Student: What is the target?

Tutor: It is a NifU C-terminal domain protein from Candidatus Uhrbacteria, possibly just one domain, from a family associated with iron-sulfur cluster assembly.

Student: Here is its sequence: MLQEEMLKKIEEALVKIRPLLAQDGGDIELLSFDPGTQMVTVRFLGACQGCPMAQFTLQRIIKTTIQESCPFVTDVILNP

The starting antibody Fv, with heavy chain (HC) and light chain (LC) each numbered sequentially: VH: EVQLLESGGGLVQPGGSLRLSCAASGFPVDSLSMNWVRQAPGKGLEWVSSISAREGTTYYADSVKGRFTISRDNSKNTLYLQMNSLRAEDTAVYYCAGGSLMMPKSVWGQGTTVTVSS VL: DIQMTQSPSSLSASVGDRVTITCRSSQRVSIFVNWYQQKPGKAPKLLIFVADTLQSGVPSRFRGSGSETDFTLTISGLQPEDSATYYCQQILVLPWTFGGGTKVEIK

Folding the sequences together gives this model.
Amino acid sequence: MLQEEMLKKIEEALVKIRPLLAQDGGDIELLSFDPGTQMVTVRFLGACQGCPMAQFTLQRIIKTTIQESCPFVTDVILNP
Amino acid sequence: EVQLLESGGGLVQPGGSLRLSCAASGFPVDSLSMNWVRQAPGKGLEWVSSISAREGTTYYADSVKGRFTISRDNSKNTLYLQMNSLRAEDTAVYYCAGGSLMMPKSVWGQGTTVTVSS
Amino acid sequence: DIQMTQSPSSLSASVGDRVTITCRSSQRVSIFVNWYQQKPGKAPKLLIFVADTLQSGVPSRFRGSGSETDFTLTISGLQPEDSATYYCQQILVLPWTFGGGTKVEIK
């Protein structure tokens, strides 16, 4: 699978949850995908930035959501 | 101590109107996604309407779209549901509820009863 | 709209029993299903958040599982206070539809 196709699939997975984040006053930004480690880096935006405990729960949800359609992803990293 | 308290229910004729209120305490009403959920007598739960945190984007079930309006007044820390053109099938207990994906803690009021009958 | 089909609609079980309630969605909803408990005359109470996360203060005998279209709430070691109606709800796609409910009675 080409890296361009991998990034597209990751973004499509994030699109599924953006409306839910928007309901909470937040959003999410895809920062990078490292094909060597197979790790995705994301950043929470808006209201999501202001609650560290909610960010732990959200990170797990984001990882699960991405891995369901992107099994080539091994982990999701939260960048402040 | 986070609480929600609904009021404004009552008996109304078909075609009539009611305004429900939901007073929030312990949190700003615009800090959570806020919802109205109803339950007809002896029936299950039905999502009715929501208003998003911060931006205040509103959403409606098809069964109430165009007849009901959700709103909030942050200065009174209160959520509202304006119900117009009421029908017999709108008869239910109406709950307000707060919480969403980023807020895994859910808060519900005790409900207020709306009866639409001739 | 996503239809949530819940089964059984009612069940009767003894204290100590293992009870299983299922919920199936008409479309894939990933893990975005909540479970609620509602006792007569009371508001619903959130038990399970996002398929399998137990809410604070909820006894560990409650367990959620599932993904995509098939979800399960399990009560291991049923207690008298678990007599209630249980609802699933998908929270991925508006409108956030509920299942029809499962009434659990103690024999």

Where is the site?

Tutor: Mostly on helices. HC loops surround target Gln23 and Asp24, while LC loops cover hydrophobic Ile17, Leu20 and Ile61. All structures and effects on binding here are computational estimates, not measurements.

Student: The first mutant takes HC serine 33 to threonine, HC leucine 101 to arginine and LC phenylalanine 49 to serine. Ser33 hydrogen-bonds to target Gln23, Leu101 packs against Leu20, and Phe49 grazes Thr57 and Ile61. How does it stack up against the start?

Tutor: Behind it, by prediction, with no reliable placement on the target. A charge beside hydrophobic Leu20 is a plausible cause, though not isolated.

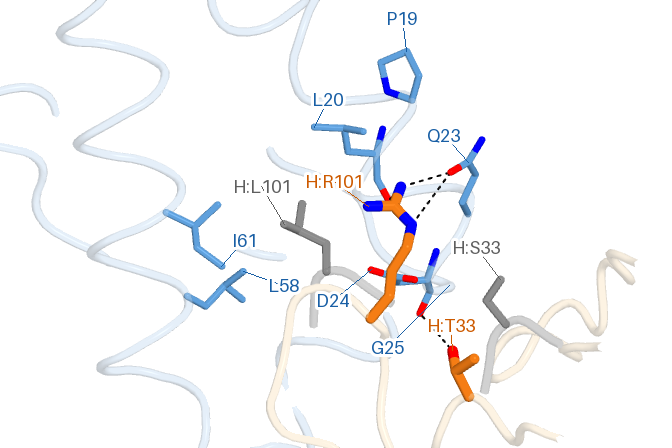
HC leucine 101 to arginine and serine 33 to threonine near target Leu20, Gln23 and Asp24, with old side chains gray, new ones orange and target residues blue. Throughout, dashed lines are the polar contacts of just the one model drawn; the text follows the consensus of the predictions, so the two can differ.

Student: Is binding lower or higher after HC proline 104 to arginine? The proline has no stable contact.

Tutor: Higher, as modelled, making this the current lead. Arg104 rests against target Thr57, and LC Val50 gains a backbone hydrogen bond to Arg60. Longer reach or a freer loop may explain it.

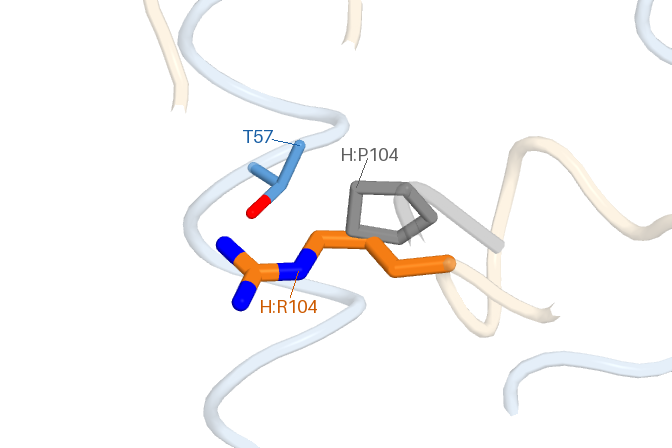
HC proline 104 to arginine with target Thr57.

Student: Take HC methionine 103 to tyrosine, LC phenylalanine 49 to histidine and LC leucine 92 to phenylalanine. The originals brush target Ala54, Thr57 and Lys16/Leu20, respectively. Is this mutant predicted to bind less well than the current lead?

Tutor: Yes, weaker binding is predicted. Tyr103 packs against target Cys51 and Ala54, but His49 loses contact and HC Ser100 loses its hydrogen bond to Asp24, perhaps outweighing that gain.

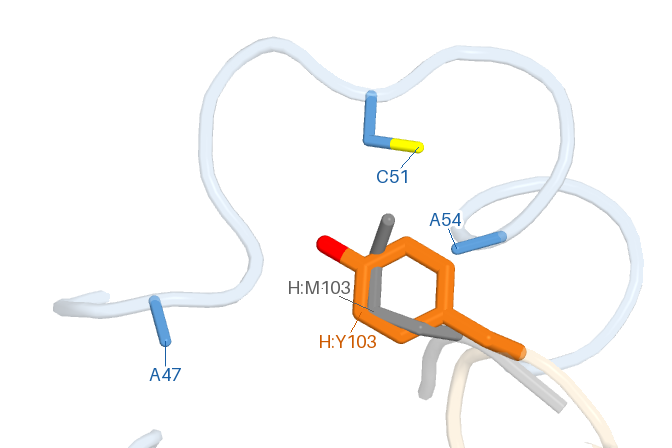
HC methionine 103 to tyrosine with target Ala47, Cys51 and Ala54.

Student: Does HC aspartate 30 to isoleucine impair binding? The aspartate sits off the interface.

Tutor: No, predicted binding is left intact. Isoleucine makes no lasting contact either, which probably explains the indifference. The lead stays.

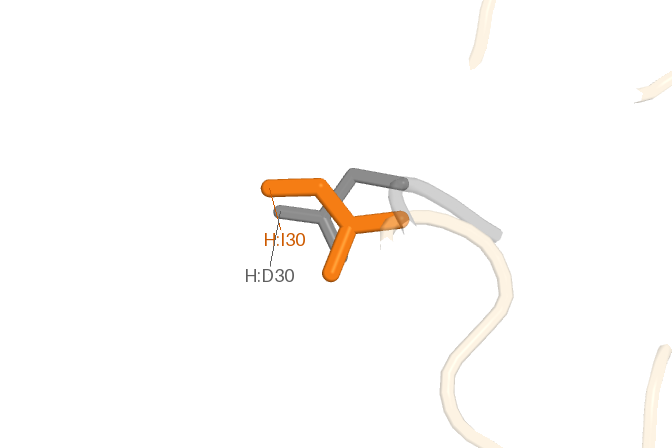
HC aspartate 30 to isoleucine, with no target residue close enough to draw.

Student: HC tyrosine 59 to phenylalanine, where the ring lies against target Gln23: good idea or bad?

Tutor: Neither, really. Computed binding holds steady, and the lead is unchanged. Phenylalanine keeps that packing, so the hydroxyl seems dispensable.

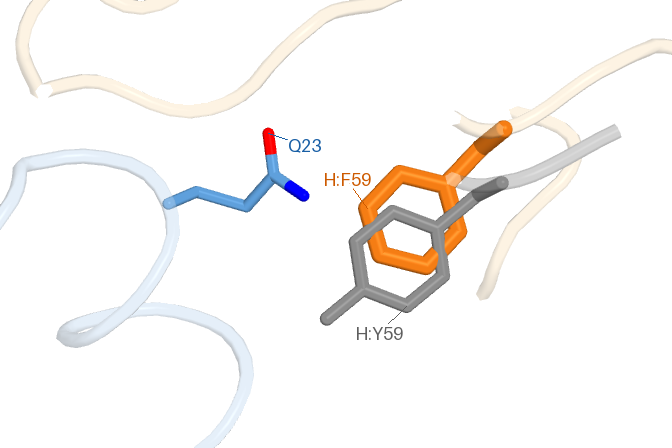
HC tyrosine 59 to phenylalanine with target Gln23.

Student: Next are HC leucine 32 to isoleucine, HC serine 106 to aspartate and LC phenylalanine 32 to leucine. Only the phenylalanine makes contact, with target Ile17, Leu20 and Ile61. How does this compare?

Tutor: Roughly level in the predictions, so it is not kept. LC Leu32 retains Leu20 and Ile61 but loses Ile17. LC Arg28 replaces Ser30 in hydrogen bonding to target Glu68, possibly an even trade.

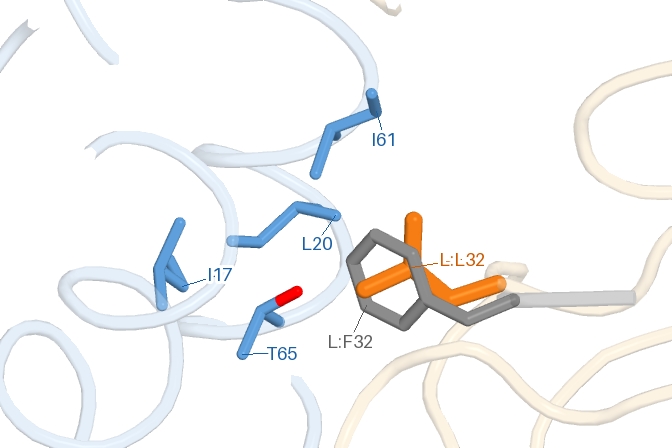
LC phenylalanine 32 to leucine with target Ile17, Leu20 and Ile61.

Student: Now LC phenylalanine 32 to leucine comes with HC glutamate 55 to arginine and HC glycine 99 to phenylalanine. Glu55 has no stable contact, and Gly99 grazes target Asp24. Lower or higher?

Tutor: Predicted binding is higher, and all three edits enter the current lead. Leu32 packs as in the previous mutant, and HC Ser50 gains a hydrogen bond to target Gln23. Arg55 and Phe99 add no direct contact, so any contribution from them may be indirect.

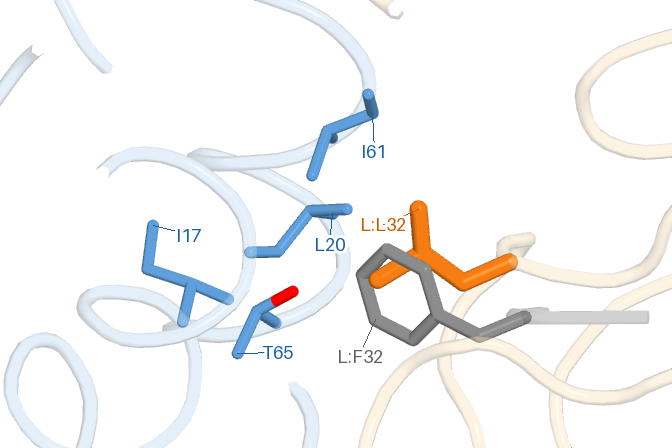
LC phenylalanine 32 to leucine with target Ile17, Leu20, Ile61 and Thr65.

Student: Consider HC serine 52 to asparagine, HC serine 100 to glutamate and LC arginine 28 to glycine. Ser52 packs against target Gln23, Ser100 hydrogen-bonds to Asp24, and Arg28 to Glu68's backbone. Is weaker binding expected?

Tutor: Yes, that is the prediction. Asn52 gains a hydrogen bond to target Ala22's backbone, but the bonds to Asp24 and Glu68 disappear. Glutamate is probably a poor neighbour for acidic Asp24.

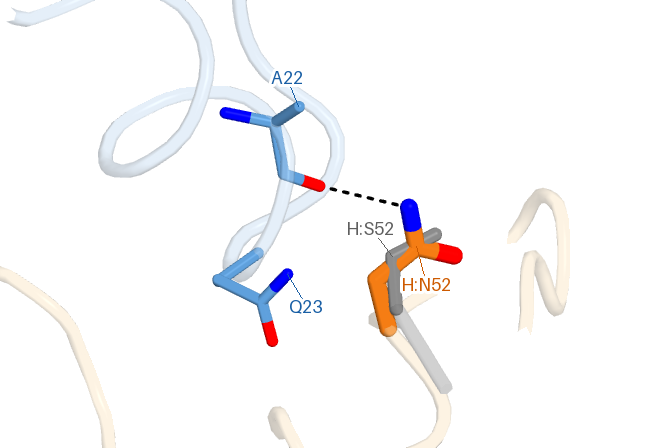
HC serine 52 to asparagine with target Ala22 and Gln23.

Student: Do HC methionine 103 to glutamine and LC arginine 28 to lysine impair binding? Met103 now lacks steady contact, while Arg28 holds target Glu68.

Tutor: No, they improve modelled binding, and both join the current lead. Lys28 packs against target Glu68 without the hydrogen bond, Gln103 stays clear, and LC Leu92 gains packing with Ile17. That packing may help, but neither edit can be credited alone.

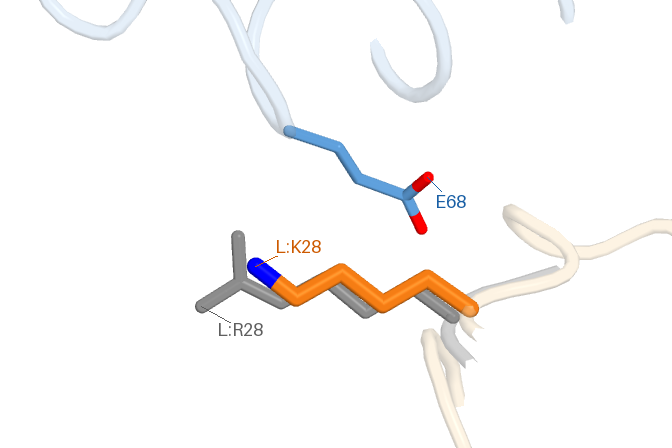
LC arginine 28 to lysine with target Glu68.

Student: What about HC serine 52 to glutamine, HC alanine 53 to threonine and LC isoleucine 31 to lysine? Ser52 and Ala53 meet target Gln23 and Asp24; Ile31 packs against Arg60, Ile61 and Thr64. Good idea or bad?

Tutor: Predicted binding drops sharply. Thr53 adds hydrogen bonds to the target backbone, but HC Ser50 and Tyr59 lose Gln23, perhaps through crowding. Lys31 gives up Ile61 and sits near Arg60, which likely repels it.

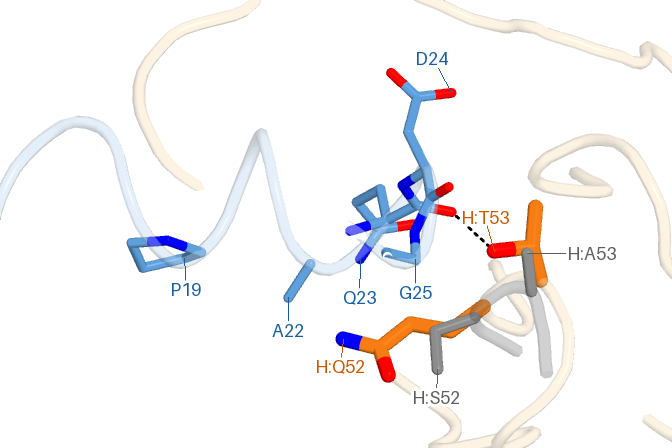
HC alanine 53 to threonine and serine 52 to glutamine with target Ala22, Gln23, Asp24 and Gly25.

Student: Next come HC serine 33 to glycine, LC lysine 28 to glycine and LC aspartate 52 to glycine. These give up side chains meeting target Gln23, Glu68 and, by a salt bridge, Arg60. Where does the mutant stand?

Tutor: Behind the current lead, as computed. The salt bridge vanishes and Glu68 contact fades. Gly33's backbone and HC Asn35 bond to target Gln23, but other contacts with it go, so the rearrangement apparently does not compensate.

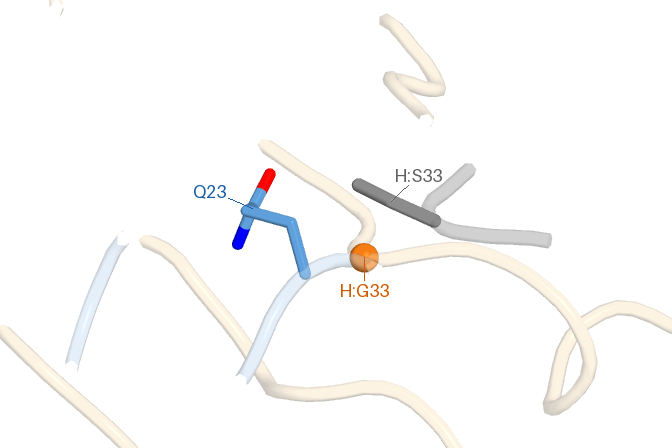
HC serine 33 to glycine with target Gln23.

Student: Lower or higher after HC alanine 53 to lysine and LC lysine 28 to aspartate? Ala53 bonds backbone to backbone with target Gln23 and touches Asp24; Lys28 lies against Glu68.

Tutor: Far lower, by prediction. Lys53 keeps alanine's contacts, though HC Ser50 loses Gln23. Asp28 puts negative charge beside target Glu68, a likely source of repulsion.

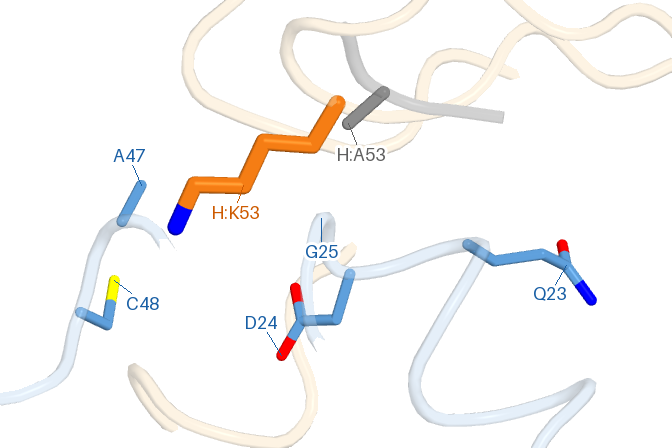
HC alanine 53 to lysine with target Gln23, Asp24 and Gly25.

Student: Take HC tyrosine 59 to serine, HC phenylalanine 99 to tyrosine and LC phenylalanine 49 to proline. Tyr59 packs against target Gln23, Phe49 against Thr57, and Phe99 skims Asp24. Is this mutant expected to bind less well?

Tutor: Yes, predicted binding is weaker. Ser59 and Pro49 lose their contacts, while Tyr99 changes little. Since phenylalanine is tolerated at HC 59, the ring may be what counts there.

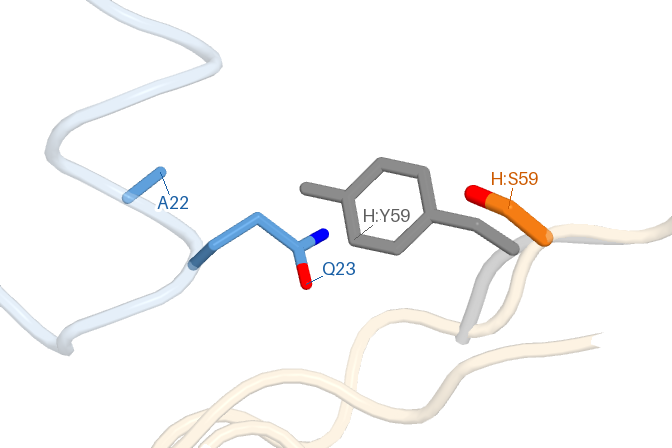
HC tyrosine 59 to serine with target Ala22 and Gln23.

Student: Do HC arginine 54 to leucine, HC leucine 101 to lysine and LC leucine 32 to lysine impair binding? Arg54 brushes target Gly25, and both leucines cover Leu20 and Ile61.

Tutor: Yes, predicted binding is severely impaired, and no dependable arrangement emerges. Burying charges against that hydrophobic patch is probably costly.

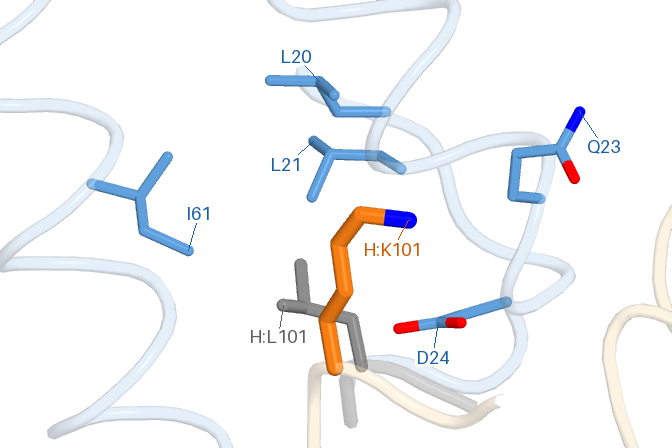
HC leucine 101 to lysine with target Leu20, Leu21, Asp24 and Ile61.

Student: And HC lysine 105 to methionine, LC lysine 28 to arginine and LC leucine 32 to phenylalanine? Lys105 has no stable contact, Lys28 touches target Glu68, and Leu32 touches Leu20 and Ile61. Good idea or bad?

Tutor: Modelled binding drops. Phe32 regains target Ile17, but Arg28 leaves Glu68 and LC Ser30 loses Thr65. The larger ring may shift this loop, although it is not tested alone.

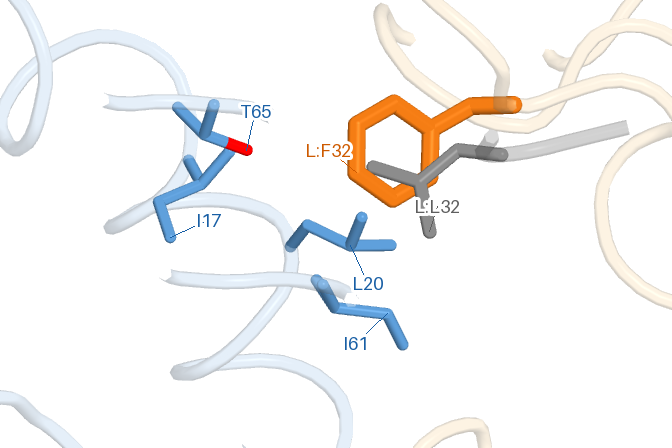
LC leucine 32 to phenylalanine with target Ile17, Leu20, Ile61 and Thr65.

Student: How do HC leucine 101 to glutamate, LC isoleucine 91 to leucine and LC leucine 92 to lysine stack up? Leu101 covers target Leu20 and Ile61 and bonds to Asp24 through its backbone. Ile91 grazes Leu20, and Leu92 packs against Ile17.

Tutor: Far behind, in the predictions. Lys92 forms a salt bridge with target Glu68 but abandons Ile17, and Glu101 loses Ile61 and Asp24. The new charge pair seems unable to repay those losses.

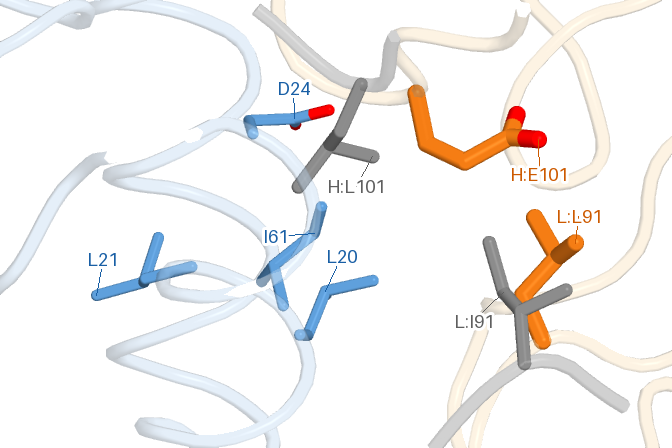
HC leucine 101 to glutamate and LC isoleucine 91 to leucine with target Leu20, Asp24 and Ile61.

Student: Which design is best overall?

Tutor: The current lead, with HC Arg55, Phe99, Gln103 and Arg104, and LC Lys28 and Leu32. It is predicted to bind far better than the start, with a confidently modelled interface.

Its sequence: VH: EVQLLESGGGLVQPGGSLRLSCAASGFPVDSLSMNWVRQAPGKGLEWVSSISARRGTTYYADSVKGRFTISRDNSKNTLYLQMNSLRAEDTAVYYCAGFSLMQRKSVWGQGTTVTVSS VL: DIQMTQSPSSLSASVGDRVTITCRSSQKVSILVNWYQQKPGKAPKLLIFVADTLQSGVPSRFRGSGSETDFTLTISGLQPEDSATYYCQQILVLPWTFGGGTKVEIK

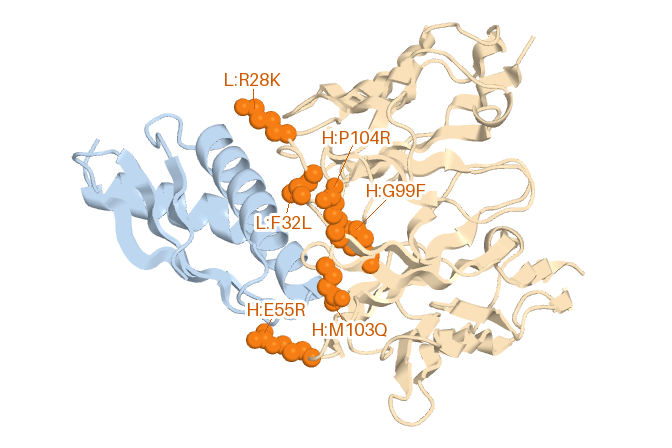
The final complex, with target pale blue, binder pale orange and changed side chains as orange spheres.

Student: What does this target want from a binder?

Tutor: The predictions favor small residues at HC 33, 50, 52 and 53 around target Gln23, with an aromatic ring at HC 59. Target Asp24 takes hydrogen bonds from HC Ser100 and the backbones of Leu101 and Met102, whose side chain packs toward Phe44 and Leu58.

They favor hydrophobic side chains at HC 101 and LC 31, 32 and 92 over target Ile17, Leu20 and Ile61. At the rim, they favor HC Arg104 over proline, LC Asp52 opposite target Arg60, and LC Lys28 beside Glu68.

Avoid charges on the hydrophobic patch, like charges facing target Asp24, Arg60 or Glu68, and crowding around Gln23. These warnings are inferences, since they come from mutants with combined edits.